# Editing a minibinder against a bacterial substrate-binding protein

The target was the branched-chain amino acid ABC transporter substrate-binding protein from Enterobacterales.

Target sequence: MSIEDLNKIDLITVTCEDIVPPQVILVITDHLQWSEYTNDHLYQLQEKINKYIEFVESGEMLEKYPDAFGKEIMFKIYFKYSIPHECIEFINRVREILLSIKIQLTYEEKHITD

Starting binder sequence: NPKERERRRILRKLRRFLRRLIEVLSKEFGIDKKEAERYFKELEREKLEGVQAKEAIVGFLAYVALNIYDKFGVSFSDVLEKGGIDVNKLLQ

This is the structural model for those sequences.
Amino acid sequence: MSIEDLNKIDLITVTCEDIVPPQVILVITDHLQWSEYTNDHLYQLQEKINKYIEFVESGEMLEKYPDAFGKEIMFKIYFKYSIPHECIEFINRVREILLSIKIQLTYEEKHITD
Amino acid sequence: NPKERERRRILRKLRRFLRRLIEVLSKEFGIDKKEAERYFKELEREKLEGVQAKEAIVGFLAYVALNIYDKFGVSFSDVLEKGGIDVNKLLQ
């Protein structure tokens, strides 16, 4: 249940030493189409990101995934659909906030683009 | 060549992982096994063969997660939990 399930981490991976830098990647999957009500969609995404911050900051991540200790933390959003410019602006603002607490944010659109 | 051997090792791990997902979807979530097999065979043909290195594994897993939800209405994290599947072993 991707961004609609606030109580789940959609995917978490802890990299081996073979992949540089060593990091924990917390994946958000966003399966929703973008409607004329983009703000509702962005609010859902914001709430999902807030739950991910809680998972990290509360110590729950290290409790469940001890191998994450000492590794860089990245949130990565995989969008099923092309994102509107309002979403890009939102991501840029959130990226700066997350960087201030040493969390990186990136995203990818999974549809075919060239 | 070392890169092709590594790629084949990665693909073997990912194919084994997809077979495990099929079993869990069938046994724990009531999904028809033949339907899941047909779906994952197409996914394997279209996306898996394009995985060239370890750096592509997370994106592939995210693609699988999106598609399991779309096709079967099931959370990928729930499937992993029910199956006792540790995706971090795929990155080793």

All structures here were computed, so every effect on binding is a prediction rather than a measurement.

## 1. K54Y and L61R

On binder helix 3, K54 formed a salt bridge with target D18 and lay against I19, while L61 rested on target L11. The mutant came out behind in the prediction. The binder shifted, with Y54 meeting target T15 and R61 adding a hydrogen bond to target T13. Losing the salt bridges to target D18 and, farther away, K8 probably outweighed the gains.

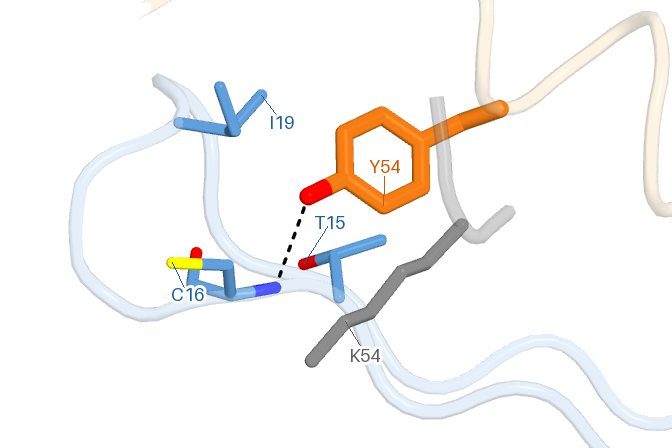
K54Y near target T15, C16 and I19 (blue), with the old side chain gray, the new one orange and the old binder overlaid on the new pose. Each close-up shows one of several predicted models, with close polar atoms joined by dashes; the text goes by what most predictions agree on, which may be fewer bonds.

## 2. S77I and N88E

Binder S77, on helix 4, grazed target K8, I9 and D10. N88, on helix 5, lay against target T13 and V14 and hydrogen-bonded to the V14 backbone. By the score, this mutant was far inferior to the incumbent, still the starting design. The model could not place it reliably, leaving no contacts to interpret.

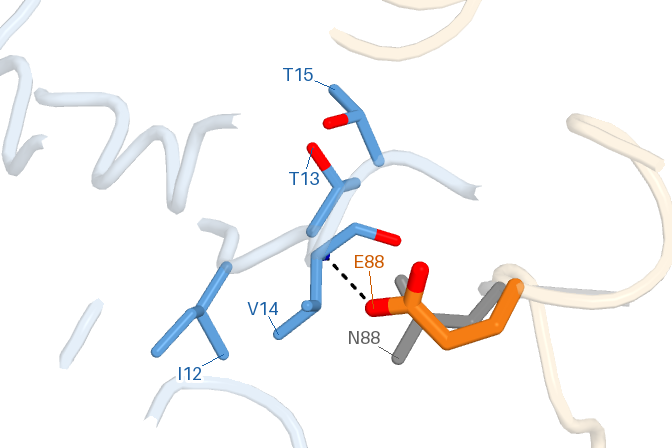
N88E beside target I12, T13, V14 and T15.

## 3. N67Y and K89V

Neither N67 on binder helix 3 nor K89 on helix 5 touched the target consistently. The mutant came out ahead in the prediction and became the incumbent. Y67 settled against target I112, while V89 found no lasting partner. An aromatic ring covering a hydrophobic side chain plausibly helped, though the edits were not tested separately.

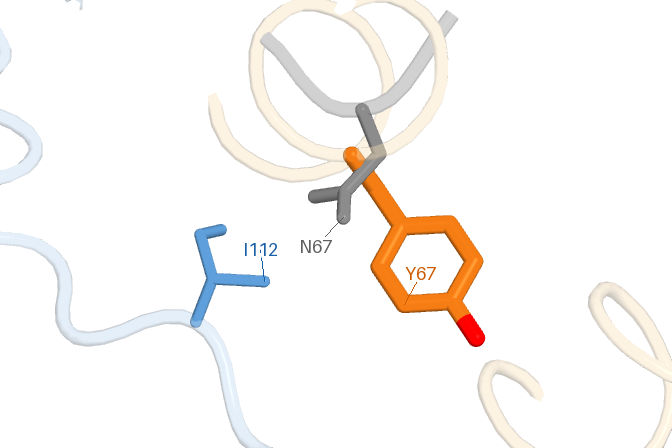
N67Y beside target I112.

## 4. Y69S, S77N and N88S

Y69, on binder helix 3, leaned on target M1 and H31. S77 skimmed the target's K8 loop, and N88 bonded to its V14 backbone. By the model, the mutant was much less likely to bind. S69 and N77 made only glancing contact, and S88 made none that persisted. Serine was probably too short to replace either tyrosine or asparagine.

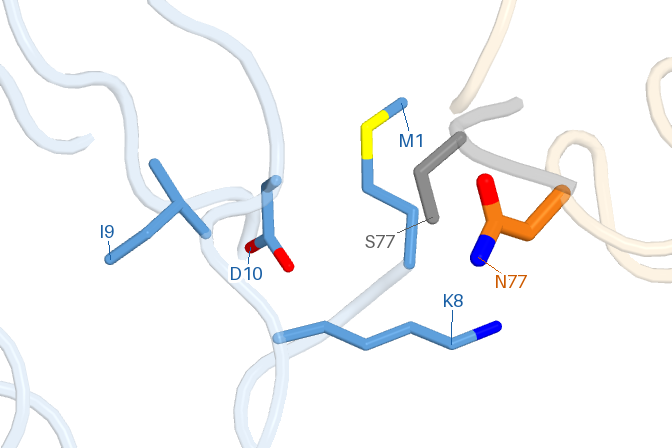
S77N near target M1, K8, I9 and D10.

## 5. Y63Q and K71N

On binder helix 3, Y63 covered target K110 and I112, and K71 brushed target T113 and D114. The score rated this mutant inferior. Q63 kept K110 but left I112, and N71 fell out of steady contact. Reduced coverage of the target's C-terminal segment may explain the setback.

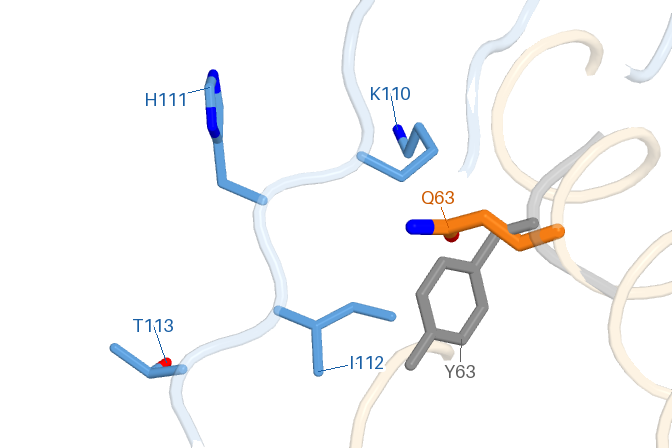
Y63Q with target K110, H111, I112 and T113.

## 6. F29Y and D70K

F29, on binder helix 1, had no regular target partner, whereas D70, on helix 3, formed a salt bridge with target K80. The prediction put the mutant far behind. Y29 stayed out of contact. K70 bonded to the target's T113 backbone but placed a positive charge beside K80, likely turning attraction into repulsion.

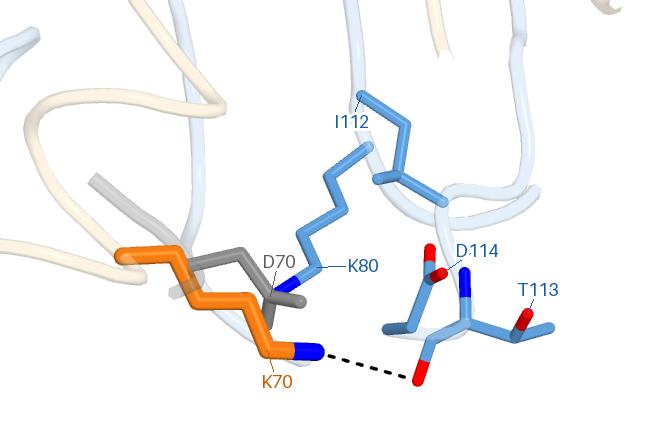
D70K among target K80, I112, T113 and D114.

## 7. V58Q, Y69W and D70W

Along binder helix 3, V58 sat on target T13 and I25, Y69 on target M1 and H31, and D70 paired with target K80. The result was far inferior by the score. Yet Q58 hydrogen-bonded to target T13 and Y78, W69 bonded to target H31, and W70 spread over target K80, I112 and D114. These gains do not explain the result; perhaps the larger side chains crowded the interface.

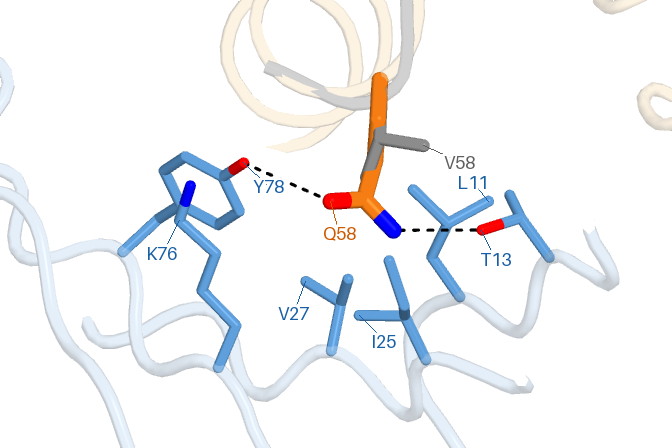
V58Q with target T13, I25, V27 and Y78.

## 8. Y69H and L91Y

Binder Y69 touched target M1 and H31, and L91, on helix 5, touched target T13. This mutant was more likely to bind, by the model, and both edits were carried forward. H69 kept the same partners, while Y91 extended to target I19. Binder L61 and L66 also gained packing against target L11 and Y78, respectively. Tyrosine's longer reach may have helped seat the binder, though histidine could share the credit.

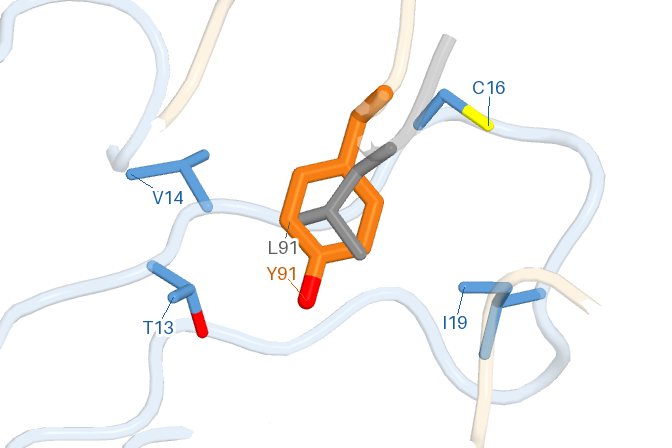
L91Y near target T13, V14, C16 and I19.

## 9. G59V, H69L and N88M

G59, on binder helix 3, just reached target Y78 and K110. H69 lay on target M1 and H31, and N88 bonded to the target's V14 backbone. The mutant fell far behind the incumbent in the prediction. No dependable binding arrangement emerged, so the cause remained unclear, although valine can clash where glycine allows a close approach.

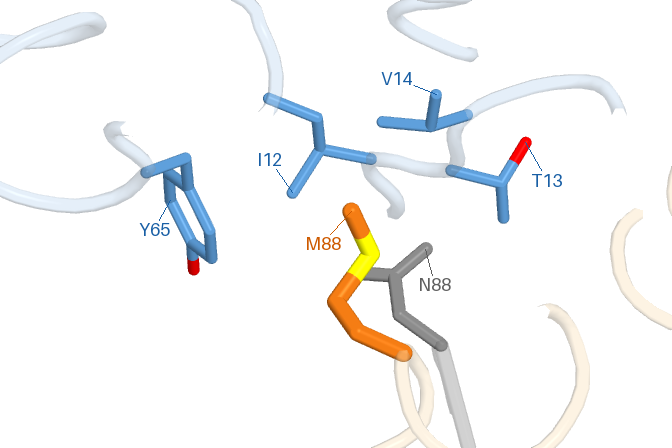
N88M beside target I12, T13, V14 and Y65.

## 10. G59W and Y63L

Binder G59 lightly touched target Y78 and K110, while Y63 covered target I112 and bonded to the T113 backbone. Binding became much less likely, by the model. Both new side chains met target K110, and binder L66 lost its hold on target Y78, K80 and K110. The bulky tryptophan may have propped the helix away from the surface.

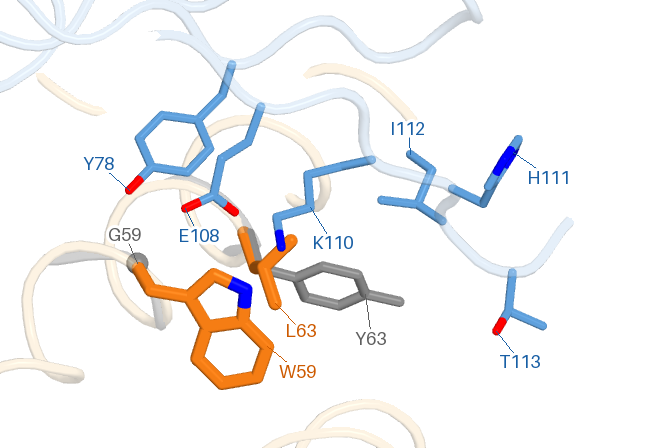
Y63L and G59W with target Y78, K110, I112 and T113.

## 11. H69M and D78W

Binder H69 rested on target M1 and H31, and D78, on helix 4, formed a salt bridge with target K8. By the score, the mutant was greatly inferior. M69 retained only H31, and W78 found no stable partner. Binder F76 and S77 gained contacts, but L61 and Y63 lost some. Removing the charge pair may have helped unseat the binder.

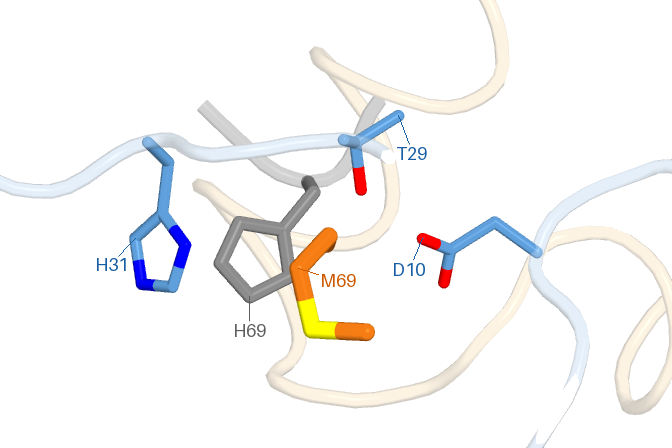
H69M near target D10, T29 and H31, with the old binder overlaid on the new pose.

## 12. G50D, D86S and N88E

Binder G50, on helix 2, and D86, in a loop, made no sustained target contact, while N88 bonded to the target's V14 backbone. This combination came out behind in the prediction. D50 and S86 remained unengaged, and E88 only grazed target I12, V14 and Y65. The longer, charged glutamate probably suited this strand less well than asparagine.

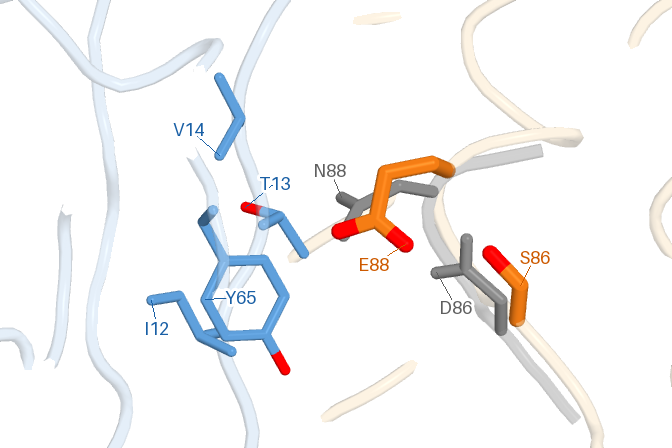
N88E and D86S with target I12, T13, V14 and Y65.

## 13. V58L and H69R

Binder V58 pressed against target I25, and H69 against target M1 and H31. The model judged the mutant far less likely to bind. L58 added target T13 and V27, and R69 kept histidine's partners. However, binder L66 left target Y78, and Y63 lost its bond to target T113. Extra bulk may have disturbed the fit along helix 3.

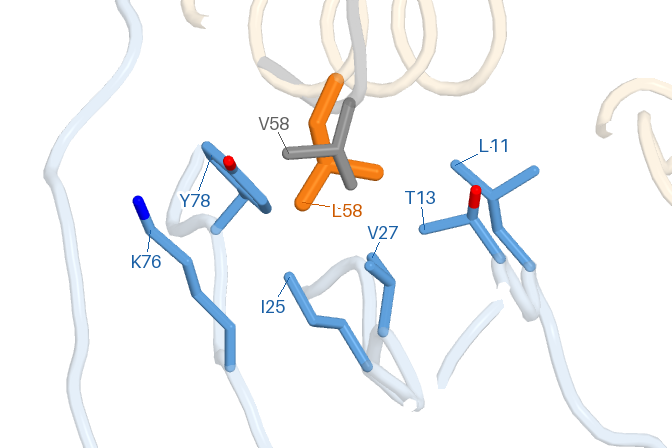
V58L among target L11, T13, I25, V27 and Y78.

## 14. E55D, H69E and S77K

E55, on binder helix 3, brushed target I19. H69 lay on target M1 and H31, and S77 skirted the target's K8 loop. The mutant proved far inferior by the score. D55 lost contact, E69 exchanged H31 for a hydrogen bond to target S2, and K77 lay against target K8. Uncovering H31 and bringing lysines together were both plausible costs.

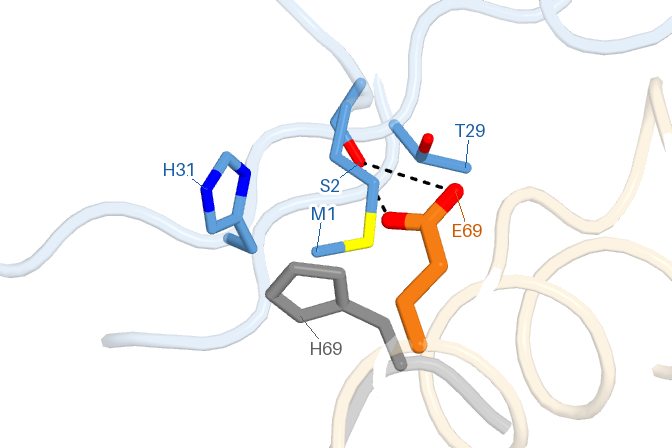
H69E near target M1, S2, T29 and H31.

## 15. E42G, A62S and Y63F

E42, on binder helix 2, skimmed target T113 and D114. On helix 3, A62 sat against target Y78, while Y63 covered target I112 and bonded to the T113 backbone. In the prediction, the mutant finished far behind. S62 and F63 kept those packing partners, but the hydrogen bond disappeared, G42 made no steady contact, and binder L66 left target I112. Glycine may have weakened its helix, and polar serine may have suited the aromatic surface poorly.

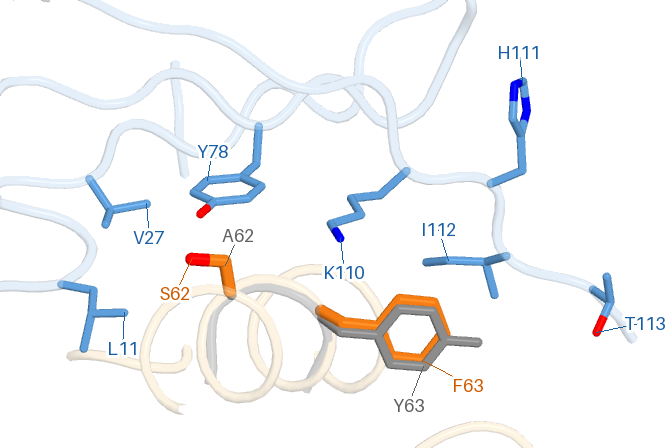
Y63F and A62S with target Y78, K110, I112 and T113.

## 16. F17L, H69Q and D70T

F17, on binder helix 1, had no persistent target contact. H69 touched target M1 and H31, and D70 formed a salt bridge with target K80 while touching I112. The mutant was superior by the score and replaced the incumbent.

L17 stayed unengaged, and Q69 kept M1 and H31. T70 retained I112 and both hydrogen-bonded to K80 and packed against it. Binder Y91 gained target T15, although Y63 lost its bond to target T113. Threonine's hydroxyl and methyl groups may suit this mixed polar and hydrophobic patch, but no edit was isolated.

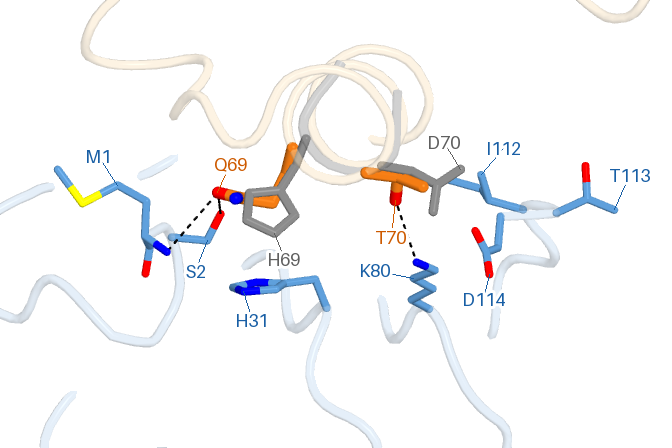
D70T and H69Q with target M1, H31, K80 and I112.

## 17. Q69H and N88E

Binder Q69 rested on target M1 and H31, while N88 touched target T13 and bonded to the V14 backbone. By the model, this mutant was much less likely to bind than the incumbent. Both new residues kept those interactions, so their own contacts offered no explanation. Binder V58 lost target T13 and Y91 lost target T15, suggesting that accommodating the edits disturbed packing elsewhere.

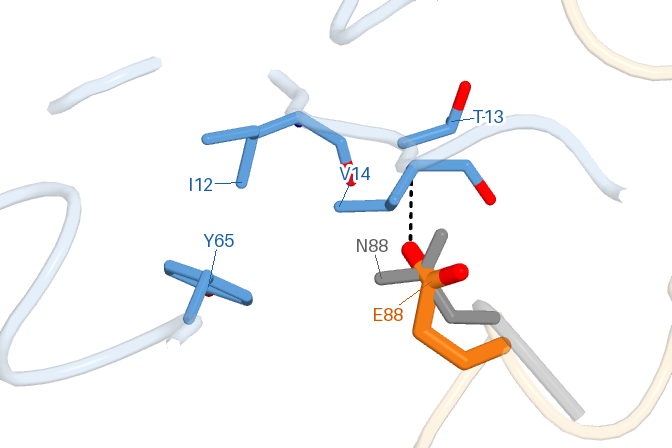
N88E near target I12, T13, V14 and Y65.

## 18. F76Y and N88W

F76, on binder helix 4, made faint contact with target D10 and L11, and N88 held target T13 and the V14 backbone. The pair came out far behind in the prediction. Y76 remained peripheral, while W88 gave up the backbone bond for a broad patch including target I12, V24 and Y65. Binder K54 lost its salt bridge to target D18, and Y91 left target I19. The large ring seemingly found room at the expense of established contacts.

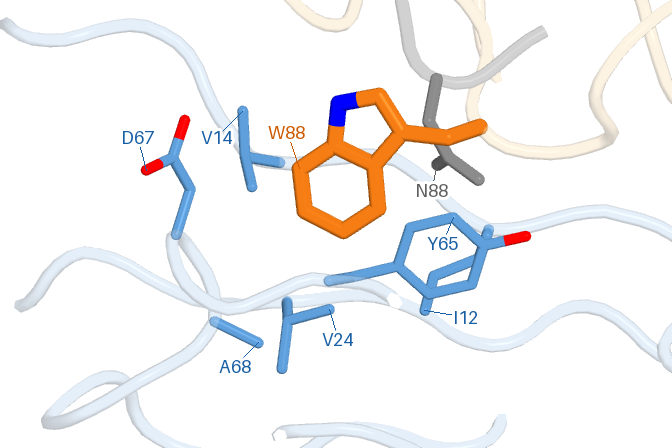
N88W among target I12, V14, V24 and Y65, with the old binder overlaid on the new pose.

## What this target wants from a binder

The best design was mutant 16, far superior to the start by the score and with a confidently predicted interface. It carried F17L, N67Y, Y69Q, D70T, K89V and L91Y.

Final binder sequence: NPKERERRRILRKLRRLLRRLIEVLSKEFGIDKKEAERYFKELEREKLEGVQAKEAIVGFLAYVALYIQTKFGVSFSDVLEKGGIDVNVLYQ

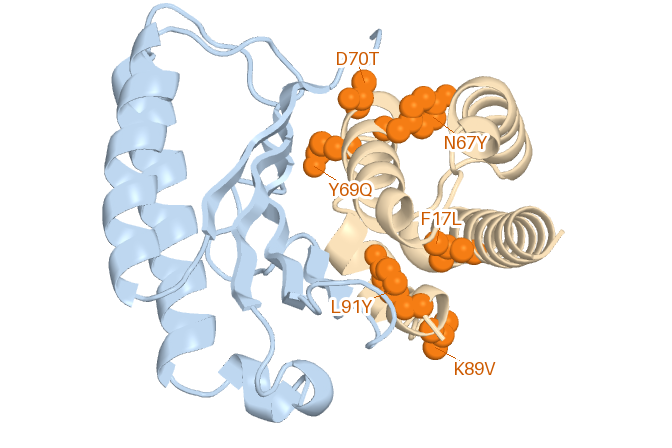
The final complex, with the target pale blue, the binder pale orange and side chains that differ from the start as orange spheres.

The predictions favored a close-fitting hydrophobic face on binder helix 3: V58 on target T13 and I25, L61 on target L11, and A62 and L66 around target Y78. They also favored aromatic Y63 over target K110 and I112, followed by neutral polar residues, Q69 against target M1 and H31 and T70 against target K80 and I112. Binder Y67 met I112 when introduced but was not among the final contacts.

On helix 5, the preferred design had Y91 spanning target T13, T15 and I19, and the small amide of N88 bonding to the target's V14 backbone. Every mutant that replaced N88 fell behind. Complementary charges completed the interface, with binder K54 opposite target D18 and binder D78 and E81 opposite target K8.

The predictions disfavored larger side chains at binder positions 58 and 59, a positive charge facing target K80, and replacement of binder K54, Y63, S77, D78 or N88. Because edits always came in groups, these preferences are inferences. Across the mutants, new contacts seldom paid off in the prediction when they displaced existing packing.